User: The target is a DUF433 domain-containing protein, with this sequence: MSTHSGSIQRSFRLSRRTADLLDEASDASGETRNALTDRLLGEAVRTDRHPLIRFRSSEDGRREPWLIGTRLRVRQVITTVRAHGGDIDIASEYLGTAPTNVRAAVDYVADFGDEIERDIERAHEIERREKERWERGRAALT

The starting design is a 78-residue minibinder: GLRIYLQIQLNLAWGDYVDLVALLRRYQRKRAAAHAAGEEYSERDAERERDTERQIAQIEATIITLESLIAQVERALA

Modelled complex:
Amino acid sequence: MSTHSGSIQRSFRLSRRTADLLDEASDASGETRNALTDRLLGEAVRTDRHPLIRFRSSEDGRREPWLIGTRLRVRQVITTVRAHGGDIDIASEYLGTAPTNVRAAVDYVADFGDEIERDIERAHEIERREKERWERGRAALT
Amino acid sequence: GLRIYLQIQLNLAWGDYVDLVALLRRYQRKRAAAHAAGEEYSERDAERERDTERQIAQIEATIITLESLIAQVERALA
């Protein structure tokens, strides 16, 4: 059983316009062309498959999937759906979003569940640290 | 039930709080970098930093309110 997940090389011929746009974006962001290309293509393929999903930067600069037009991350929707035994309608009511948005997140997890599990784990640790810092700050004011 | 609903809203609010604090830290680092380079910190960025501070204050009030409401519900169930 293979556990390897290293990078591989693929070669592409780009139009001059696309290459110029990539160079400009690389210069503006400070990402290398390789890193930016990998990110942009990976996100584009994901959003092409899942048109209600968009990628945004999280608190530490990492990219994670969100439901377009909402403040909801896929990880937040999935956590809520699980808390209600997989009931999409109940989850949509509690989240204040349409059932179609909740279904879009479930469909995304069907394809990219491992990534969402990692997102959930990272968010939990970051939130735990910030909550503890918040509580220490409140306690210091009394 | 009401308690579960409030807990979900509190969890979402903590997610929002974490994002806003991270965003504020990015603006603060940008301002510090401008000062170290002897450059003026742009008014656009300064305004966005102030907006972020206001949003943090709003979410903090929401968290405190949700905590209070959950505590009231828990007392009523005891």

Where on the target does it sit?

Advisor: The site is mostly helical. It takes in target Q76, T80, Y94 and L95 and a stretch from I126 to R138 that includes W134, along with the strand residue S58 and loop residues such as E59, R71, R73 and H84. The binder lays helix 1 across this surface, while its helix 2 lies by target W134. All structures and binding effects described here come from predictions, not measurements.

User: Does I8M+L12I+I63L help or harm binding?

Advisor: It is predicted to harm it. In the starting design, I8 on helix 1 rests against target H84 and Y94, L12 against target Q76, and I63 on helix 2 against target W134. The replacements are all hydrophobic but differ from the originals in length or branching. This variant cannot be placed reliably on the target, so its contacts offer no explanation and no single mutation can be blamed. The starting design remains the current lead.

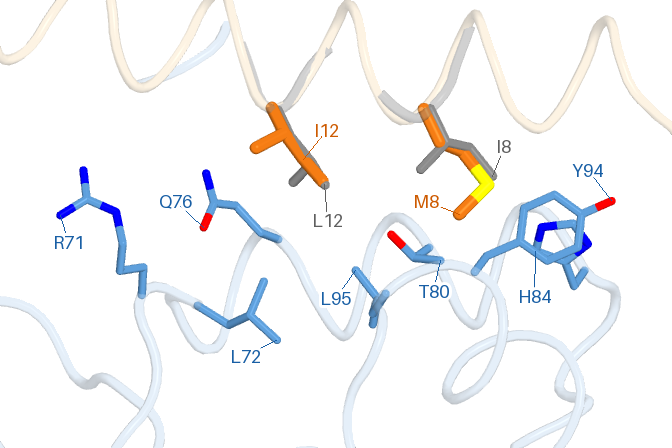
Binder mutations I8M+L12I are shown near target Q76, H84 and Y94, with old side chains in gray, new ones in orange and target residues in blue. Only one of the repeated predictions is pictured each time, with dashes for its possible hydrogen bonds; the text follows the consensus of the predictions, so the two can differ.

User: Is the E60D variant a stronger or weaker binder than the current lead?

Advisor: Stronger, by prediction. On helix 2, E60 lies against target W134, whereas D60 forms a hydrogen bond with it. Aspartate keeps the negative charge on a side chain one carbon shorter, which may place the carboxylate better for the tryptophan's ring NH. E60D is carried forward.

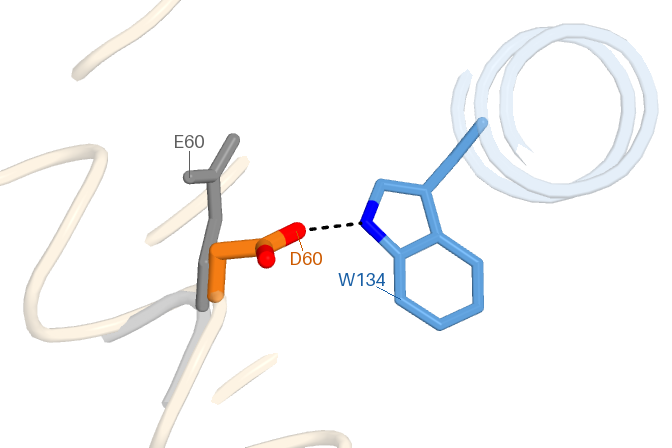
Binder mutation E60D is shown beside target W134.

User: Up, down or flat: binding after E67Q?

Advisor: Up, as computed. In the current lead, E67 on helix 2 touches target W134 and forms a salt bridge with target R138. Neutral glutamine keeps the tryptophan contact and gives up the bridge. Meanwhile binder L12 gains contact with target L72, and binder I64 with target R138. The added packing may outweigh the lost charge pair, since salt bridges must compete with water. E67Q joins the current lead.

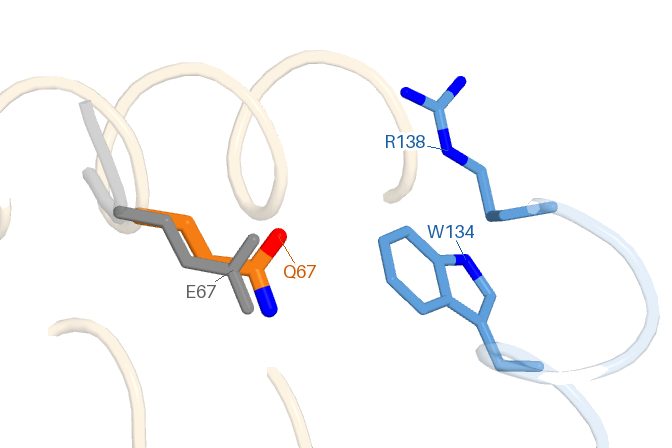
Binder mutation E67Q is shown with target W134 and R138.

User: Is the I4D variant worth pursuing for binding?

Advisor: Yes, it is expected to bind better. Position 4, near the start of helix 1, leans on target Y94 both before and after the mutation. Binder I8 picks up target T80, while binder L12 and V18 lose touch with target L72 and I126, respectively. The aspartate finds no charged partner, so these contacts do not clearly explain the gain. I4D is kept.

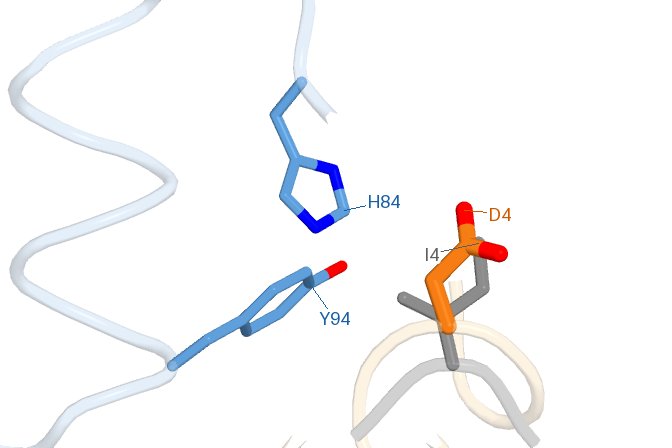
Binder mutation I4D is shown near target H84 and Y94.

User: If W14F+R25Y+I64L goes into the binder, is the complex more or less stable?

Advisor: Much less stable, according to the prediction. On helix 1, F14 still meets target K131 and W134, but with a smaller ring than tryptophan. Y25 trades the arginine's salt bridge to target E130 for a hydrogen bond to target R133. On helix 2, L64 keeps target W134 but loses R138. Reduced packing in this region is a plausible cause, though the variant does not separate the mutations. None is kept.

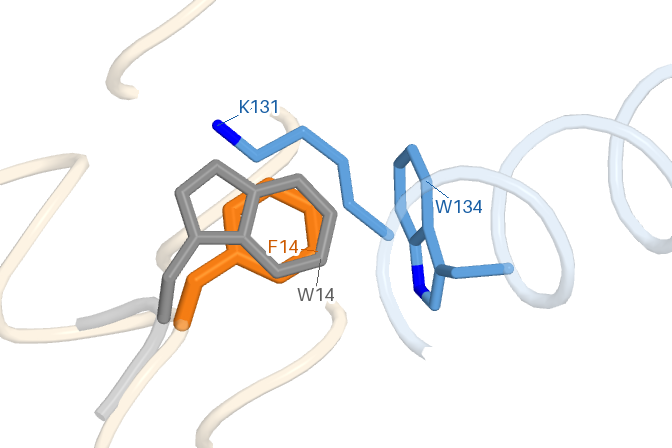
Binder mutation W14F is shown with target K131 and W134.

User: After Y5F+I8V+D19E, does the binder attach better than before?

Advisor: Yes, it is predicted to attach better. All three lie on helix 1. F5 drops a hydroxyl and stays against target Y94, and the smaller V8 retains target T80 and Y94. E19 preserves the aspartate's salt bridge with target R73, and its longer side chain also reaches target S58 and E59, hydrogen bonding to the E59 backbone. That reach may compensate for approaching E59's negative charge, but the credit belongs to the set. This variant becomes the current lead.

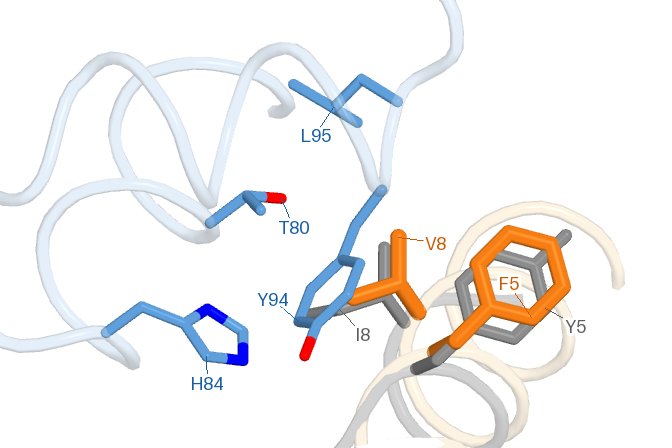
Binder mutations Y5F+I8V are shown among target T80, H84, Y94 and L95.

User: Tell me plainly whether W14M helps or harms binding.

Advisor: It harms predicted binding severely. Binder W14 lies against target K131 and W134, and methionine holds on to K131 alone. Binder D60 gains packing against W134, while binder A22 loses target E59. A thin, flexible chain probably cannot replace the broad ring that meets the target's tryptophan, which also fits the poor showing of the variant containing F14. W14 stays.

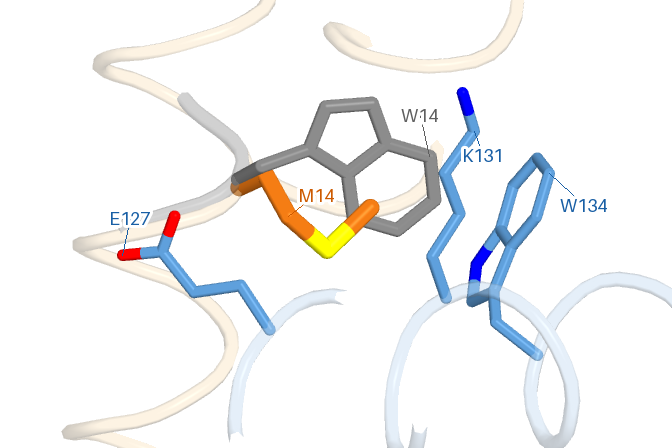
Binder mutation W14M is shown with target E127, K131 and W134.

User: Is the F5R variant stronger or weaker than the current lead?

Advisor: Neither, its computed binding is about on par. Arginine rests on target Y94 as phenylalanine does and adds a salt bridge to target E93, while binder V8 gains target L95. The cost of ordering a flexible, charged side chain and stripping away its water may cancel those additions. The current lead keeps F5.

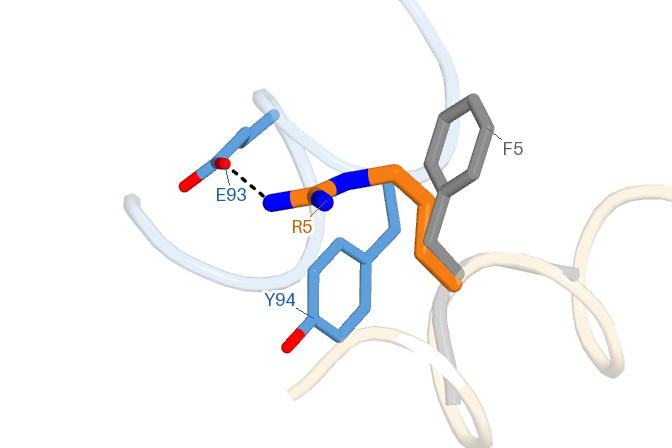
Binder mutation F5R is shown beside target E93 and Y94.

User: Does binding go up, go down or stay flat with D4I+F5Y+I64F?

Advisor: Far down, in the prediction. Binder positions 4 and 5 return to their starting residues and both still touch target Y94, with I4 also reaching target H84. On helix 2, the bulkier F64 keeps target R138 but loses W134. Elsewhere, binder V8 loses target T80 and binder D60 gains a salt bridge with target R138. Both the lost packing and the reversal of I4D could contribute, but their shares are unknown. The current lead is unchanged.

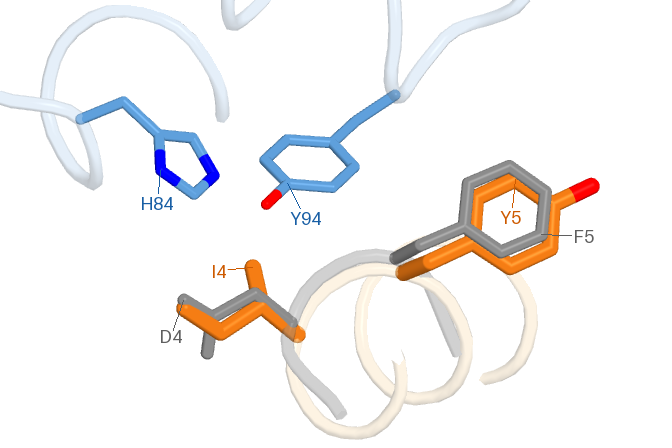
Binder mutations D4I+F5Y are shown near target H84 and Y94.

User: Is V8M worth pursuing for binding?

Advisor: No, it is modelled to bind far worse. Binder V8 sits against target T80 and Y94, whereas methionine keeps only T80. Binder E19 also comes close to the like charge of target E64. Valine and isoleucine both reach Y94 from position 8, suggesting that a compact, branched side chain fits here better than a long one. The earlier variant containing M8 is consistent with that. V8 stays.

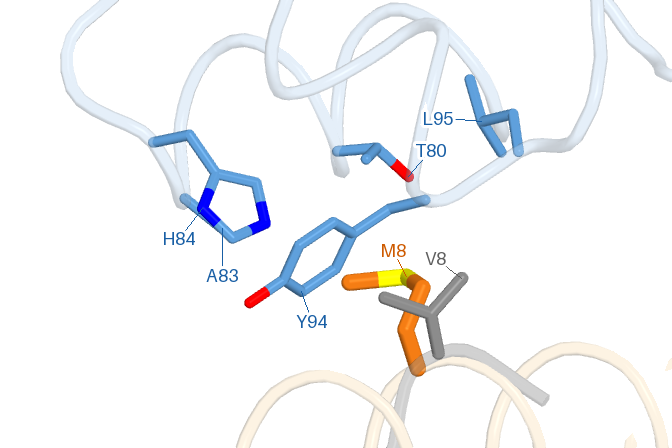
Binder mutation V8M is shown among target T80, A83, H84, Y94 and L95.

User: Would D16A make the complex more or less stable?

Advisor: Less stable, as modelled. D16 on helix 1 forms a salt bridge with R71 in a target loop. Alanine is short and uncharged, and makes no lasting contact with the target. Losing that charge pair is the likely cause, and the current lead retains D16.

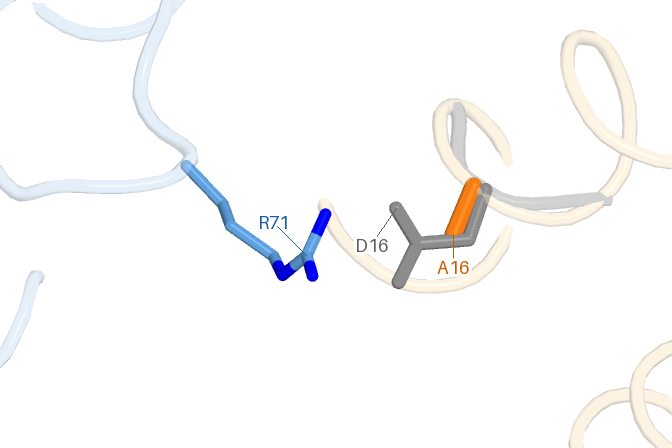
Binder mutation D16A is shown beside target R71.

User: With L23M, does the binder attach to the target any better?

Advisor: No, it is expected to attach about as before. Leucine and methionine at this helix 1 position both lie against target E59. Either can apparently supply the nonpolar surface for that contact, and neither complements the glutamate's charge. L23 stays.

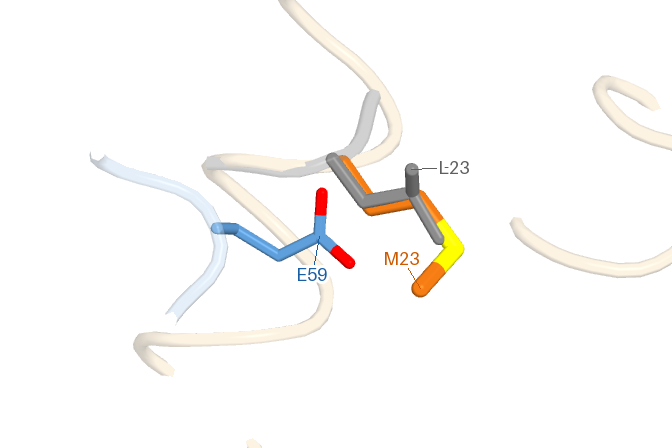
Binder mutation L23M is shown next to target E59.

User: Does F5M help binding or harm it?

Advisor: Neither, really, in the prediction. Methionine takes over the phenylalanine's contact with target Y94. Binder V8 gains target L95, and binder A22 loses target E59. Taken with F5R, this suggests that position 5 can cover Y94 without an aromatic ring. The mutation is not carried forward.

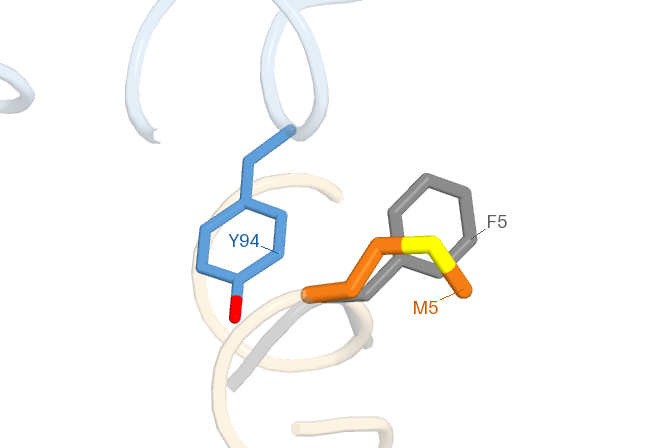
Binder mutation F5M is shown with target Y94.

User: Is the R25L variant a stronger or weaker binder than the current lead?

Advisor: Neither, predicted binding is about level. R25 on helix 1 forms a salt bridge with target E130 but also sits near the positive target R133. Leucine has no persistent target contact. Removing an attraction and a repulsion together may leave little net change. The current lead keeps R25.

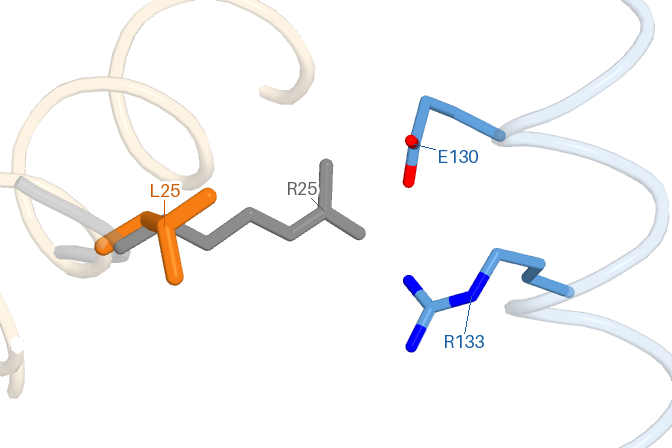
Binder mutation R25L is shown near target E130 and R133.

User: Up, down or flat after R26N?

Advisor: Computed binding is flat. R26 on helix 1 pairs with the charge of target E59, while asparagine hydrogen bonds to that residue's backbone. One polar interaction seems to stand in for the other. R26 is retained.

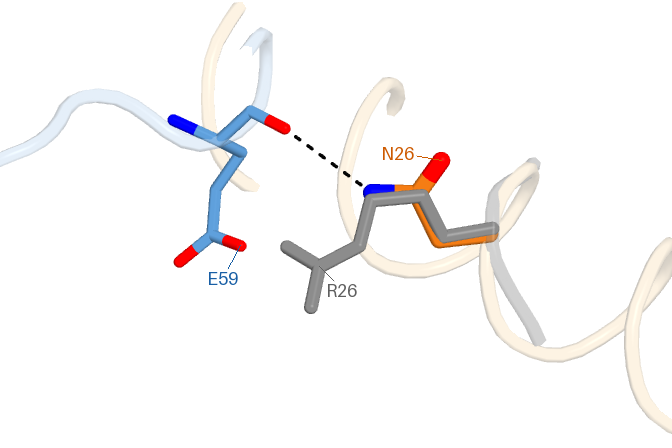
Binder mutation R26N is shown beside target E59.

User: Is the Q67I variant worth pursuing?

Advisor: Not for binding, which is predicted to be about unchanged. In the current lead, Q67 on helix 2 only grazes target W134. Isoleucine makes fuller contact with the ring, while binder A22 loses target E59. Extra hydrophobic surface here appears to bring no net benefit, so Q67 stays.

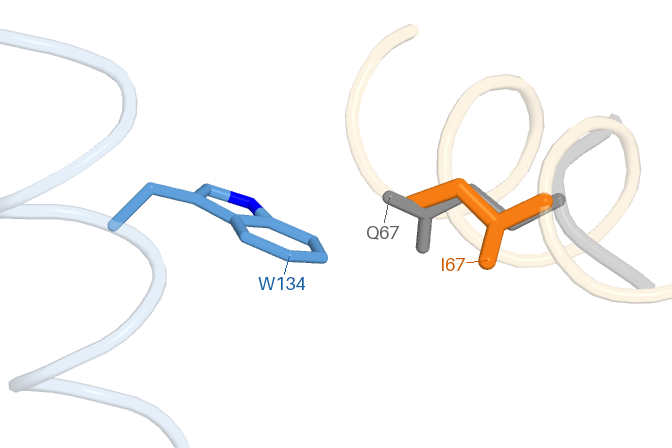
Binder mutation Q67I is shown with target W134.

User: Which design ranks best overall?

Advisor: The one carrying I4D+Y5F+I8V+D19E+E60D+E67Q. It is predicted to bind far better than the starting design, and its interface is modelled with confidence. Its sequence is: GLRDFLQVQLNLAWGDYVELVALLRRYQRKRAAAHAAGEEYSERDAERERDTERQIAQIDATIITLQSLIAQVERALA

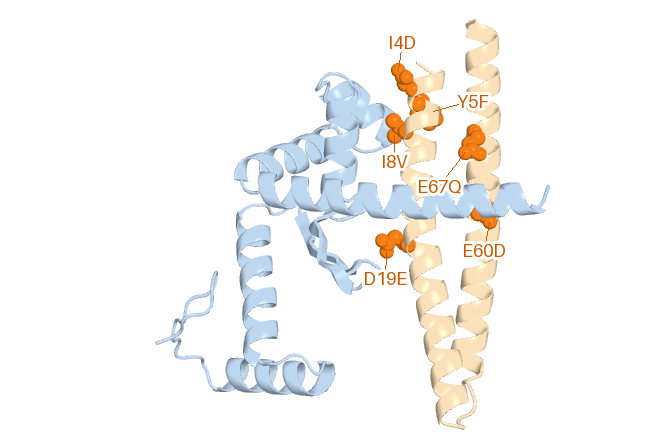
The whole final complex is shown with the target in pale blue, the binder in pale orange and side chains that differ from the start as orange spheres.

User: What does this target want from a binder?

Advisor: The predictions favor well-fitted packing around target W134 and Y94. At W134, that means tryptophan at binder position 14, accompanied by Y17, I63 and I64, with a short hydrogen-bonding aspartate at 60 and a neutral residue in preference to glutamate at 67. At Y94, they favor a compact, branched side chain at binder position 8 and aspartate over isoleucine at 4, while position 5 accepts phenylalanine, methionine or arginine.

Between these patches, the favored design sets acidic residues against the target's arginines: binder D16 with R71, and binder E19 with R73, though the support for E19 comes only from a combined variant. Binder positions 23, 25 and 26 tolerate the replacements tried.

The predictions argue against shrinking binder W14, putting methionine at 8 or removing the charge at 16. Leucine and phenylalanine at 64 also call for caution, although each appears only alongside other mutations.